# Nanobody substitutions against glutaredoxin-1

The target was glutaredoxin-1 from Protostomia.

Target sequence: MNSKAFVDGLIKSNKVVVFSKSYCPYCHKAKAALETQNLKPGAMEWLEIENRPDCNEIQDYLQSITGGRSVPRVFINQKFFGGGDDTAAAAKNGKLAQLLKEAGAV

Starting nanobody, numbered sequentially along the chain: EVQLVESGGGLVQAGGSLRLSCAASGSPVSDYWVGWYRQAPGKQRVVVASIFDDDLILYSNSVKGRFTISRDNAKNTVYLQMNSLKPEDTAVYYCWLLSLSGTQYWGQGTQVTVSS

Predicted complex (target, then binder):
Amino acid sequence: MNSKAFVDGLIKSNKVVVFSKSYCPYCHKAKAALETQNLKPGAMEWLEIENRPDCNEIQDYLQSITGGRSVPRVFINQKFFGGGDDTAAAAKNGKLAQLLKEAGAV
Amino acid sequence: EVQLVESGGGLVQAGGSLRLSCAASGSPVSDYWVGWYRQAPGKQRVVVASIFDDDLILYSNSVKGRFTISRDNAKNTVYLQMNSLKPEDTAVYYCWLLSLSGTQYWGQGTQVTVSS
């Protein structure tokens, strides 16, 4: 019911936010990619949503603001960045490092 | 049941090299995303290197240019070549496999100690 406020609040308050499910391999791919970047302590909020009673509502809201309901949904500096493949590609080509520096996350 | 056994760790002087091996049994490594993690004393386990789909290879910023991950599917083995070793590379190194269903497998770890 308050999934909009919850999701928007996390995105607004954190330099990096990832909405994830613990069994999803693409979430592990995103996590590995982000961990290559030596994030500052506390820079990333990592939320596993699969056991939350509001999981479906969170995913519906994420779909409305990102165009996709799948996980991971990675937000950097209050903006949707991408999913697991986007994050891994950006780690390889240096874009992820640039965005994280601009966000103050490294 | 997938089992992973790391080897190749040890004591080495700064500037030296080591090659870590991860022998897998129970399933082909080619079916998995693979990687190496490390855990230094008092710190969390963090990724060092990984191989994802179609040769997408990622390295942590701290090891780029010095470490190389590879795999040999015929030997069912994942490697980490570590060159130009520094004391800050001292850690237990863990082999990691991830299935596309989300199951993770970890080895027991192998100690690498780099003295100055």

None of these binders was made or assayed, so every structure and binding effect below is a computed prediction.

## Trial 1: F52W, D53A, L56V

All three substitutions lay in the binder's CDR2. In the starting design, which served as the first reference, F52 rested against target K29 and L56 against target K92. D53 formed a salt bridge with K29 while sitting near the like-charged target D85.

Predicted affinity fell sharply. The variant could not be placed reliably on the target. Losing the salt bridge while resizing two nearby hydrophobic side chains may have been too disruptive, but the effects could not be separated.

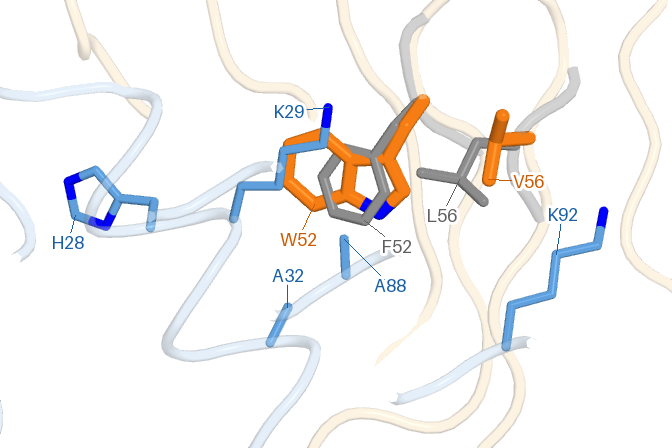
F52W and L56V laid onto the reference pose near target H28, K29, A32, A88 and K92, with old side chains in gray, new ones in orange and target residues in blue. Here and below, any dashes link polar atoms that lie close in one sampled model; the description keeps to bonds found in a majority of the models.

## Trial 2: L56F

This substitution replaced the CDR2 leucine that leaned on target K92 with an aromatic ring.

Predicted affinity rose, and the variant became the reference. F56 kept the K92 contact and also reached A88 and A89 on the same target helix, while the backbone of binder I57 gained a hydrogen bond to K92. Alanines and the hydrocarbon stem of a lysine offer a shallow nonpolar surface, which a broad ring probably covered better than leucine did.

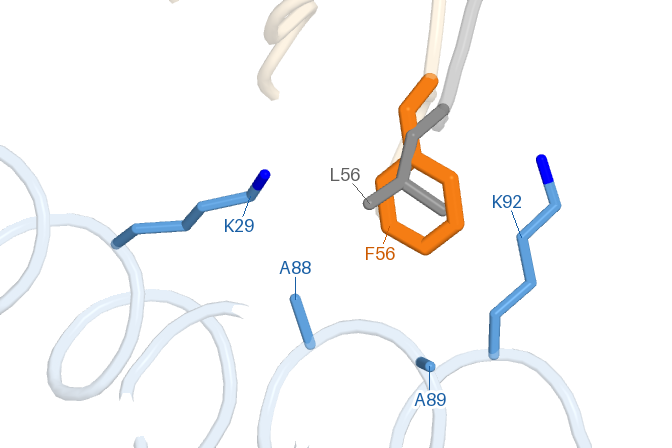
L56F beside target K29, A88, A89 and K92.

## Trial 3: I57T, L58V, Q104R

In CDR2, I57 hydrogen-bonded through its backbone to target K92, and L58 sat among target A33, A88, A91 and K92. In CDR3, Q104 lay against target H28.

The result was a large fall in predicted affinity. T57 made no lasting contact, V58 only grazed target A32, and R104 hydrogen-bonded to the backbone of target S22. Binder F52 picked up A32, but framework V47 lost target A32 and E35, and framework N61 lost its backbone bond to target T36. Valine may have been too short to fill the leucine's place, although any of the substitutions could have shifted the binder.

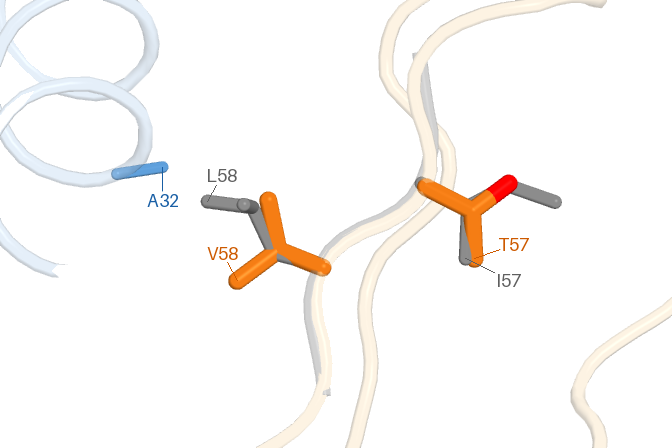
L58V and I57T near target A32, with the old binder laid onto the new pose.

## Trial 4: D53E, Y59F

Binder D53 paired with target K29, close to target D85, and Y59, also in CDR2, brushed target T36. The substitutions lengthened the acid and removed the tyrosine hydroxyl.

This pair raised predicted affinity and was carried into the reference. E53 kept both the salt bridge and the nearness to D85, and F59 still only brushed T36. In the framework, V47 settled against T36, and N61 traded a hydrogen bond to the T36 backbone for one to target Q37. A small change in seating may have helped, but the contacts did not show which substitution was responsible.

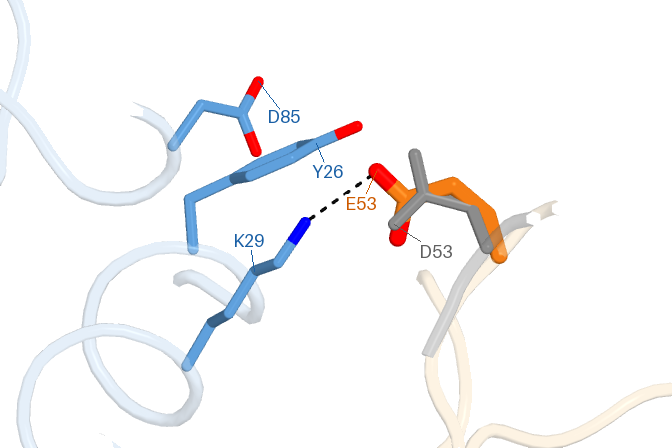
D53E with target Y26, K29 and D85.

## Trial 5: F56Y, L100W, Q104N

The reference's F56 covered target A88 and K92. In CDR3, L100 had only a glancing contact with target P25, and Q104 rested on target H28.

Predicted affinity dropped steeply, and no dependable binding pose emerged. An added hydroxyl near the alanine patch, a bulky indole near P25 and a shorter reach toward H28 were all possible causes.

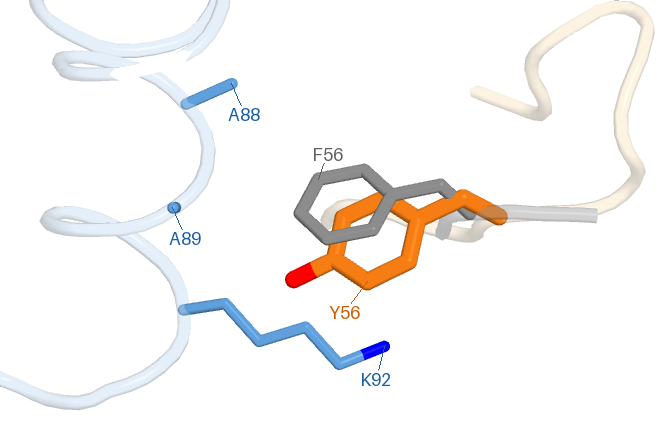
F56Y laid onto the reference pose by target A88, A89 and K92.

## Trial 6: E53W, F56Q

These CDR2 substitutions replaced the acid paired with target K29 and the ring lying on target A88 and K92.

A large fall in predicted affinity followed, with the binder's position left uncertain. Tryptophan cannot form a salt bridge, and glutamine is a polar replacement for a nonpolar ring, so both contacts probably suffered.

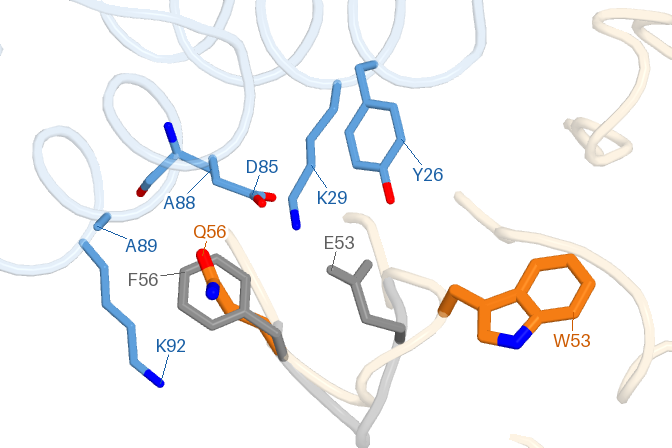
F56Q and E53W near target Y26, K29, D85, A88, A89 and K92.

## Trial 7: F52M, F56L

Two CDR2 phenylalanines became aliphatic residues. F52 had lain against target K29, and F56 against target A88 and K92.

Predicted affinity fell far below that of the reference. No convincing complex was obtained. Leucine at 56 had supported a defined pose in the starting design, so suspicion fell more on F52M, whose flexible chain may have been a poor stand-in for a flat ring.

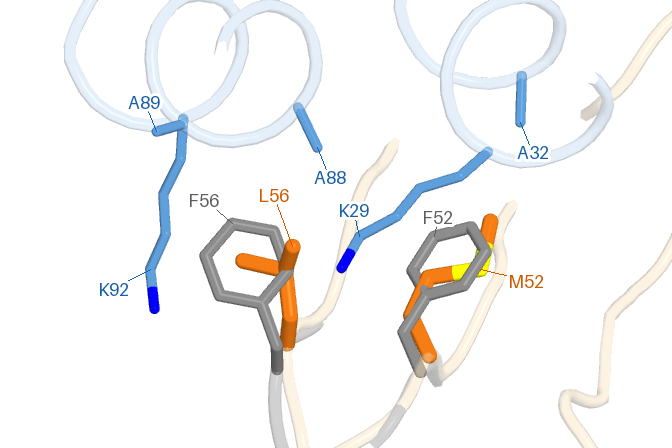
F56L and F52M near target K29, A32, A88, A89 and K92.

## Trial 8: F52L, F56G, L98G

Binder F52 contacted target K29, F56 contacted target A88 and K92, and L98 in CDR3 sat against target P25 and H28. Each was exchanged for a smaller residue.

Here predicted affinity fell heavily, and the binder found no well-defined placement. The variant had shed nonpolar surface facing both target helices, and the glycines may also have loosened the loops.

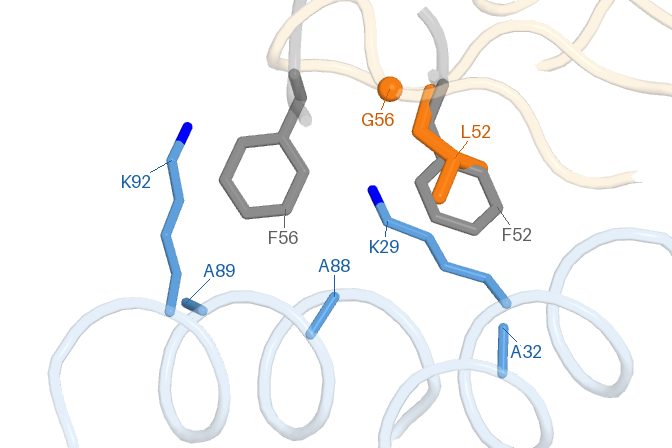
F52L and F56G near target K29, A32, A88, A89 and K92.

## Trial 9: W33Y, E53Y, I57D

W33, in the binder's CDR1, spanned target P25, Y26 and K29. E53 supplied the salt bridge to K29, and the I57 backbone bonded to target K92.

The combination brought a steep fall in predicted affinity. Without a trustworthy pose, the cause could only be inferred: K29 stood to lose both its charge partner and some of its aromatic cover.

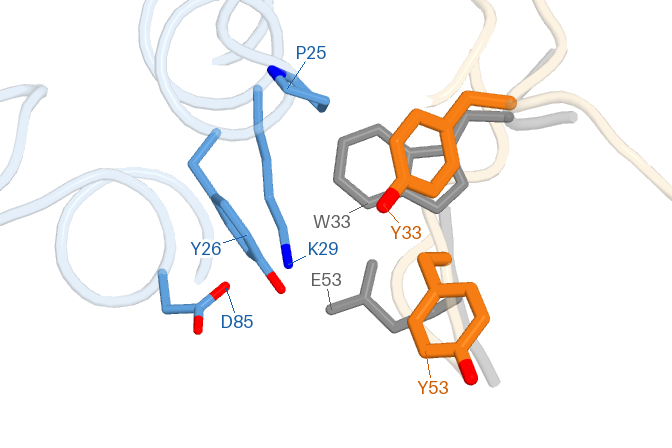
W33Y and E53Y beside target P25, Y26, K29 and D85.

## Trial 10: L58W, L100M, G102L

Binder L58 was nestled among target A33, A88, A91 and K92. In CDR3, L100 skimmed target P25, and G102 lay lightly along target S22, Y23, P25 and H28.

Predicted affinity was much lower, and the complex had no reliable arrangement. Tryptophan may have been too large for the space between the target helices, and leucine at 102 could have crowded a spot where the loop passed close to the target.

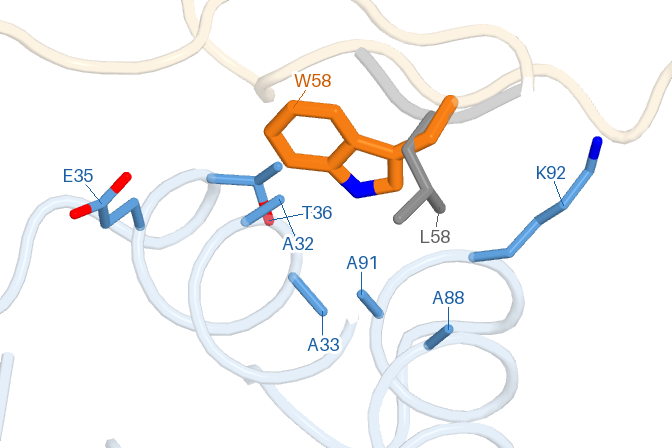
L58W laid onto the reference pose among target A32, A33, E35, T36, A88, A91 and K92.

## Trial 11: E53D, L98A

The acid paired with target K29 went back to aspartate, and the CDR3 leucine on target P25 and H28 was cut down to alanine.

Predicted affinity fell by a wide margin. D53 kept the salt bridge and was no longer close to target D85, and binder Q104 gained a hydrogen bond to H28. A98, however, had no persistent contact with the target. Since earlier references had carried aspartate at 53, the lost packing at 98 seemed the likelier main cause, though it was not tested alone.

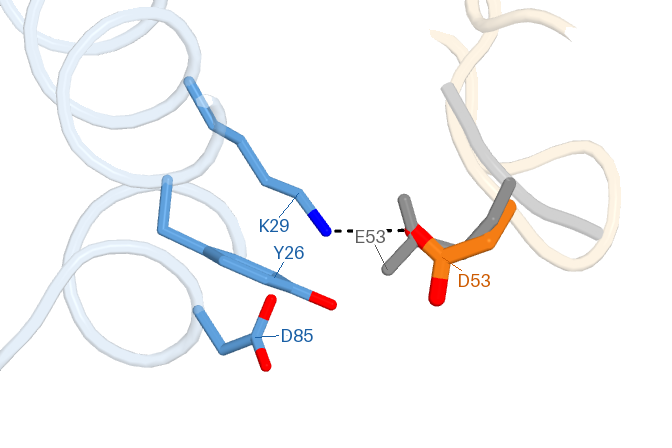
E53D with target Y26, K29 and D85.

## Trial 12: I57D, L100I, G102Y

Binder I57 reached target K92 through its backbone. L100 had a marginal contact with target P25, as did G102 with target S22, Y23, P25 and H28.

The variant showed a large fall in predicted affinity. Yet D57 kept the backbone bond and added a salt bridge to K92, and I100 pressed against P25. Y102 lay on S22, Y23 and H28, hydrogen-bonding to H28 and the S22 backbone, while binder Q104 lost its H28 contact. These contacts did not explain the fall well. Loop strain from replacing glycine, or the cost of stripping water from polar groups, may have outweighed the additions.

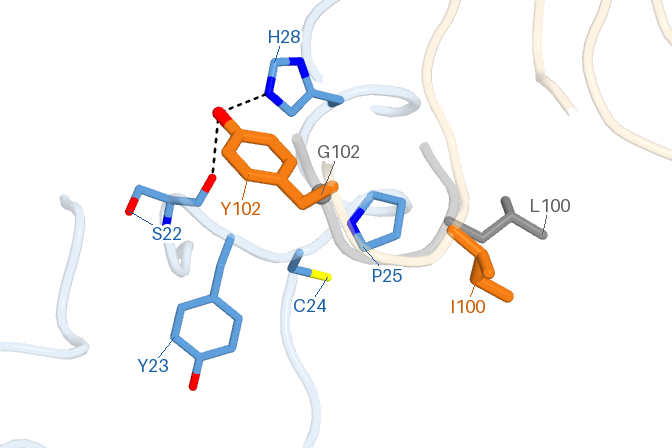
G102Y and L100I by target S22, Y23, C24, P25 and H28.

## Trial 13: Q104F

The CDR3 glutamine resting against target H28 became phenylalanine.

This single substitution lowered predicted affinity greatly. F104 still touched H28, but distant contacts disappeared: binder V47 with target E35, the I57 backbone bond to target K92, and the N61 backbone bond to target T36. The rigid ring may have tilted the binder, keeping its local contact at the expense of the far side of the interface.

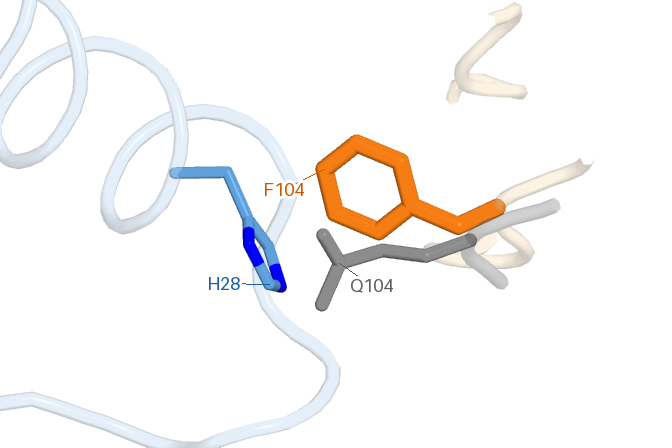
Q104F against target H28.

## Trial 14: F56G, L100I

The substitutions removed the binder ring covering target A88 and K92 and changed the branching of the leucine that grazed target P25.

Predicted affinity fell sharply, leaving no credible pose. F56G was the likelier cause, since glycine left no side chain to cover the patch on which phenylalanine had helped in trial 2.

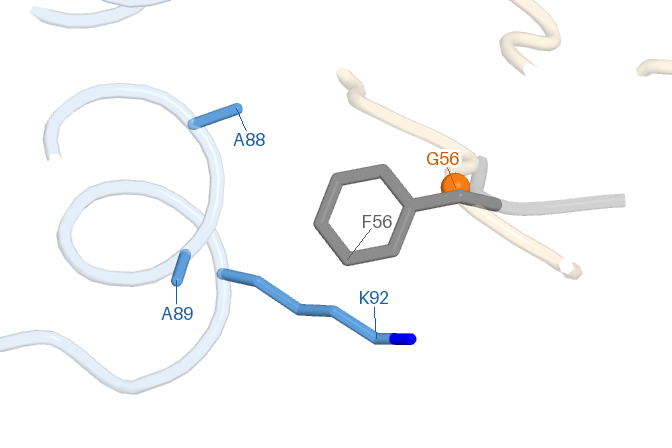
F56G beside target A88, A89 and K92.

## Trial 15: F52L, L58P, G102A

In the reference, F52 lay on target K29 and L58 sat among target A33, A88, A91 and K92. G102 passed close to target S22, Y23, P25 and H28.

The fall in predicted affinity was large, and the binder's placement was unresolved. Proline could have distorted the backbone at 58 while giving up the leucine's reach. Losing the ring at 52 or adding a methyl group at 102 may also have mattered.

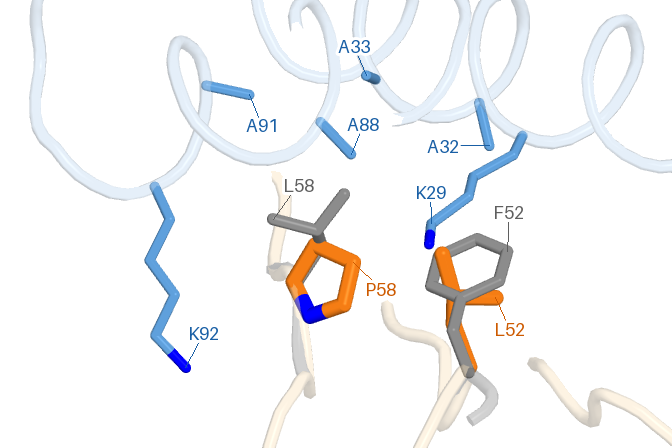
L58P and F52L laid onto the reference pose near target K29, A32, A33, A88, A91 and K92.

## Trial 16: V34A, L98V, S99A

V34 in the binder's CDR1 had no regular contact with the target. In CDR3, L98 rested on target P25 and H28, and S99 brushed P25.

Predicted affinity rose, making this variant the new reference. A34 remained out of contact and A99 still only brushed P25. V98 held on to P25 but gave up H28, which gained a hydrogen bond from the backbone of binder G102. Smaller side chains may have let CDR3 settle closer, with valine keeping the proline contact that alanine had lost in trial 11. No substitution could be credited individually.

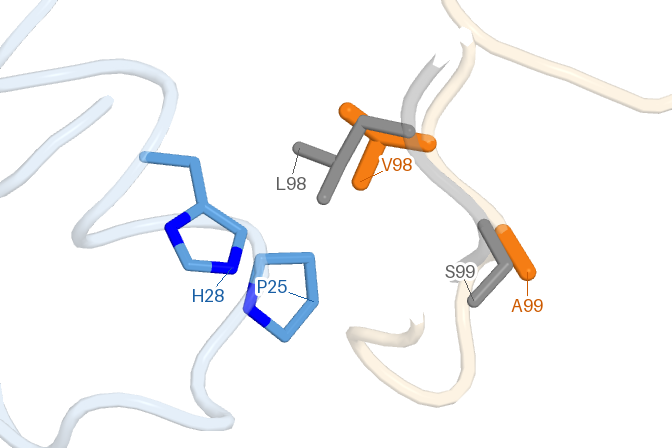
L98V and S99A near target P25 and H28.

## Trial 17: L100I

The CDR3 leucine that lightly touched target P25 was exchanged for its isomer.

Predicted affinity was essentially unchanged, and the reference was kept. I100 made the same faint contact, so branching seemed to matter little at this peripheral position. That suggested the falls in trials 12 and 14 came from the accompanying substitutions, although those trials used an earlier reference.

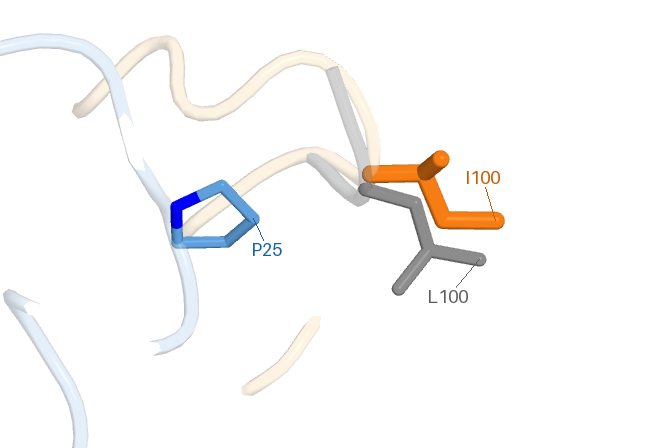
L100I next to target P25.

## Trial 18: F52S, F56Y, S101G

Binder F52 lay against target K29, and F56 against target A88 and K92. S101 in CDR3 just reached target Y23 and P25.

Together the substitutions caused a steep fall in predicted affinity. No pose could be assigned with confidence. Serine probably left the stem of K29 poorly covered, while F56Y, also present in trial 5, again could not be judged separately.

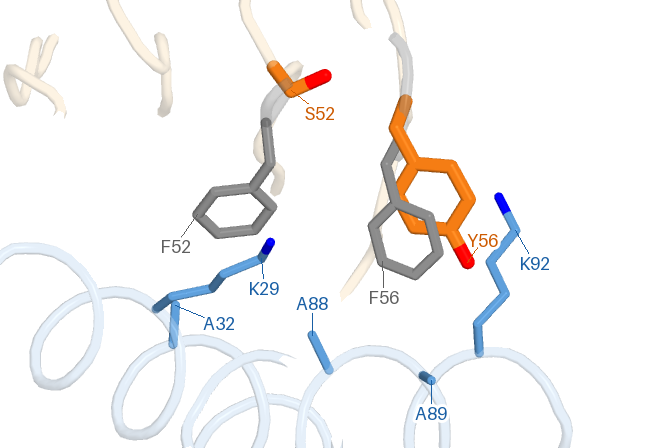
F56Y and F52S laid onto the reference pose near target K29, A32, A88, A89 and K92.

## Trial 19: F52V

The CDR2 ring lying against target K29 was replaced by a short, branched hydrophobic side chain.

Predicted affinity fell greatly, and this substitution alone was enough to lose a reliable pose. Being nonpolar was apparently insufficient here. The length and flat face of phenylalanine probably suited the lysine, a reading consistent with the falls in every variant carrying tryptophan, methionine, leucine or serine at 52.

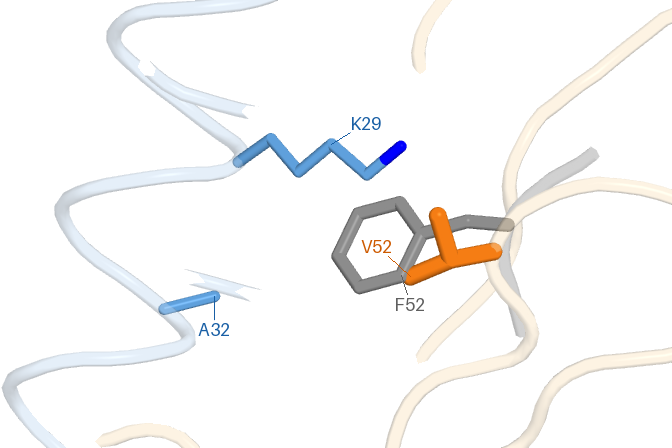
F52V laid onto the reference pose near target K29 and A32.

## The best design and what the target favored

The best design came from trial 16 and carried V34A, D53E, L56F, Y59F, L98V and S99A. Its predicted affinity was far above that of the starting nanobody, and its interface was modelled with confidence.

Final sequence: EVQLVESGGGLVQAGGSLRLSCAASGSPVSDYWAGWYRQAPGKQRVVVASIFEDDFILFSNSVKGRFTISRDNAKNTVYLQMNSLKPEDTAVYYCWLVALSGTQYWGQGTQVTVSS

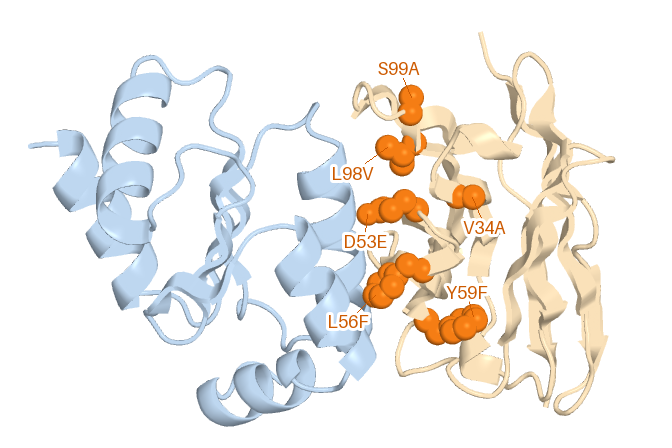
The whole final complex, with the target in pale blue, the binder in pale orange and the side chains that differ from the start as orange spheres.

The predictions favored a binder that surrounded target K29 with the rings of W33 and F52 and the acid of E53, with W33 also covering target P25 and Y26. On the helix bearing target A88 and K92, they favored phenylalanine at binder position 56, a backbone hydrogen bond from 57, and a leucine at 58 that also reached across to target A33. The evidence was most direct for F52 and F56, each tested by a single substitution.

Near target P25 and H28, the favored CDR3 had a modest hydrophobic residue at 98, glycine at 102 and glutamine at 104, while 100 accepted leucine or isoleucine. Framework V47 and N61 completed the interface, packing and hydrogen-bonding along the target helix from A32 to Q37.

The predictions argued against valine at 52 and phenylalanine at 104. With less certainty, because the substitutions came in groups, they also disfavored removing the acid at 53, losing the nonpolar ring at 56, resizing 58, trimming 98 to alanine or glycine, and adding a side chain at 102. Extra contacts alone did not ensure higher predicted affinity; the favored changes kept the existing hold on both target helices.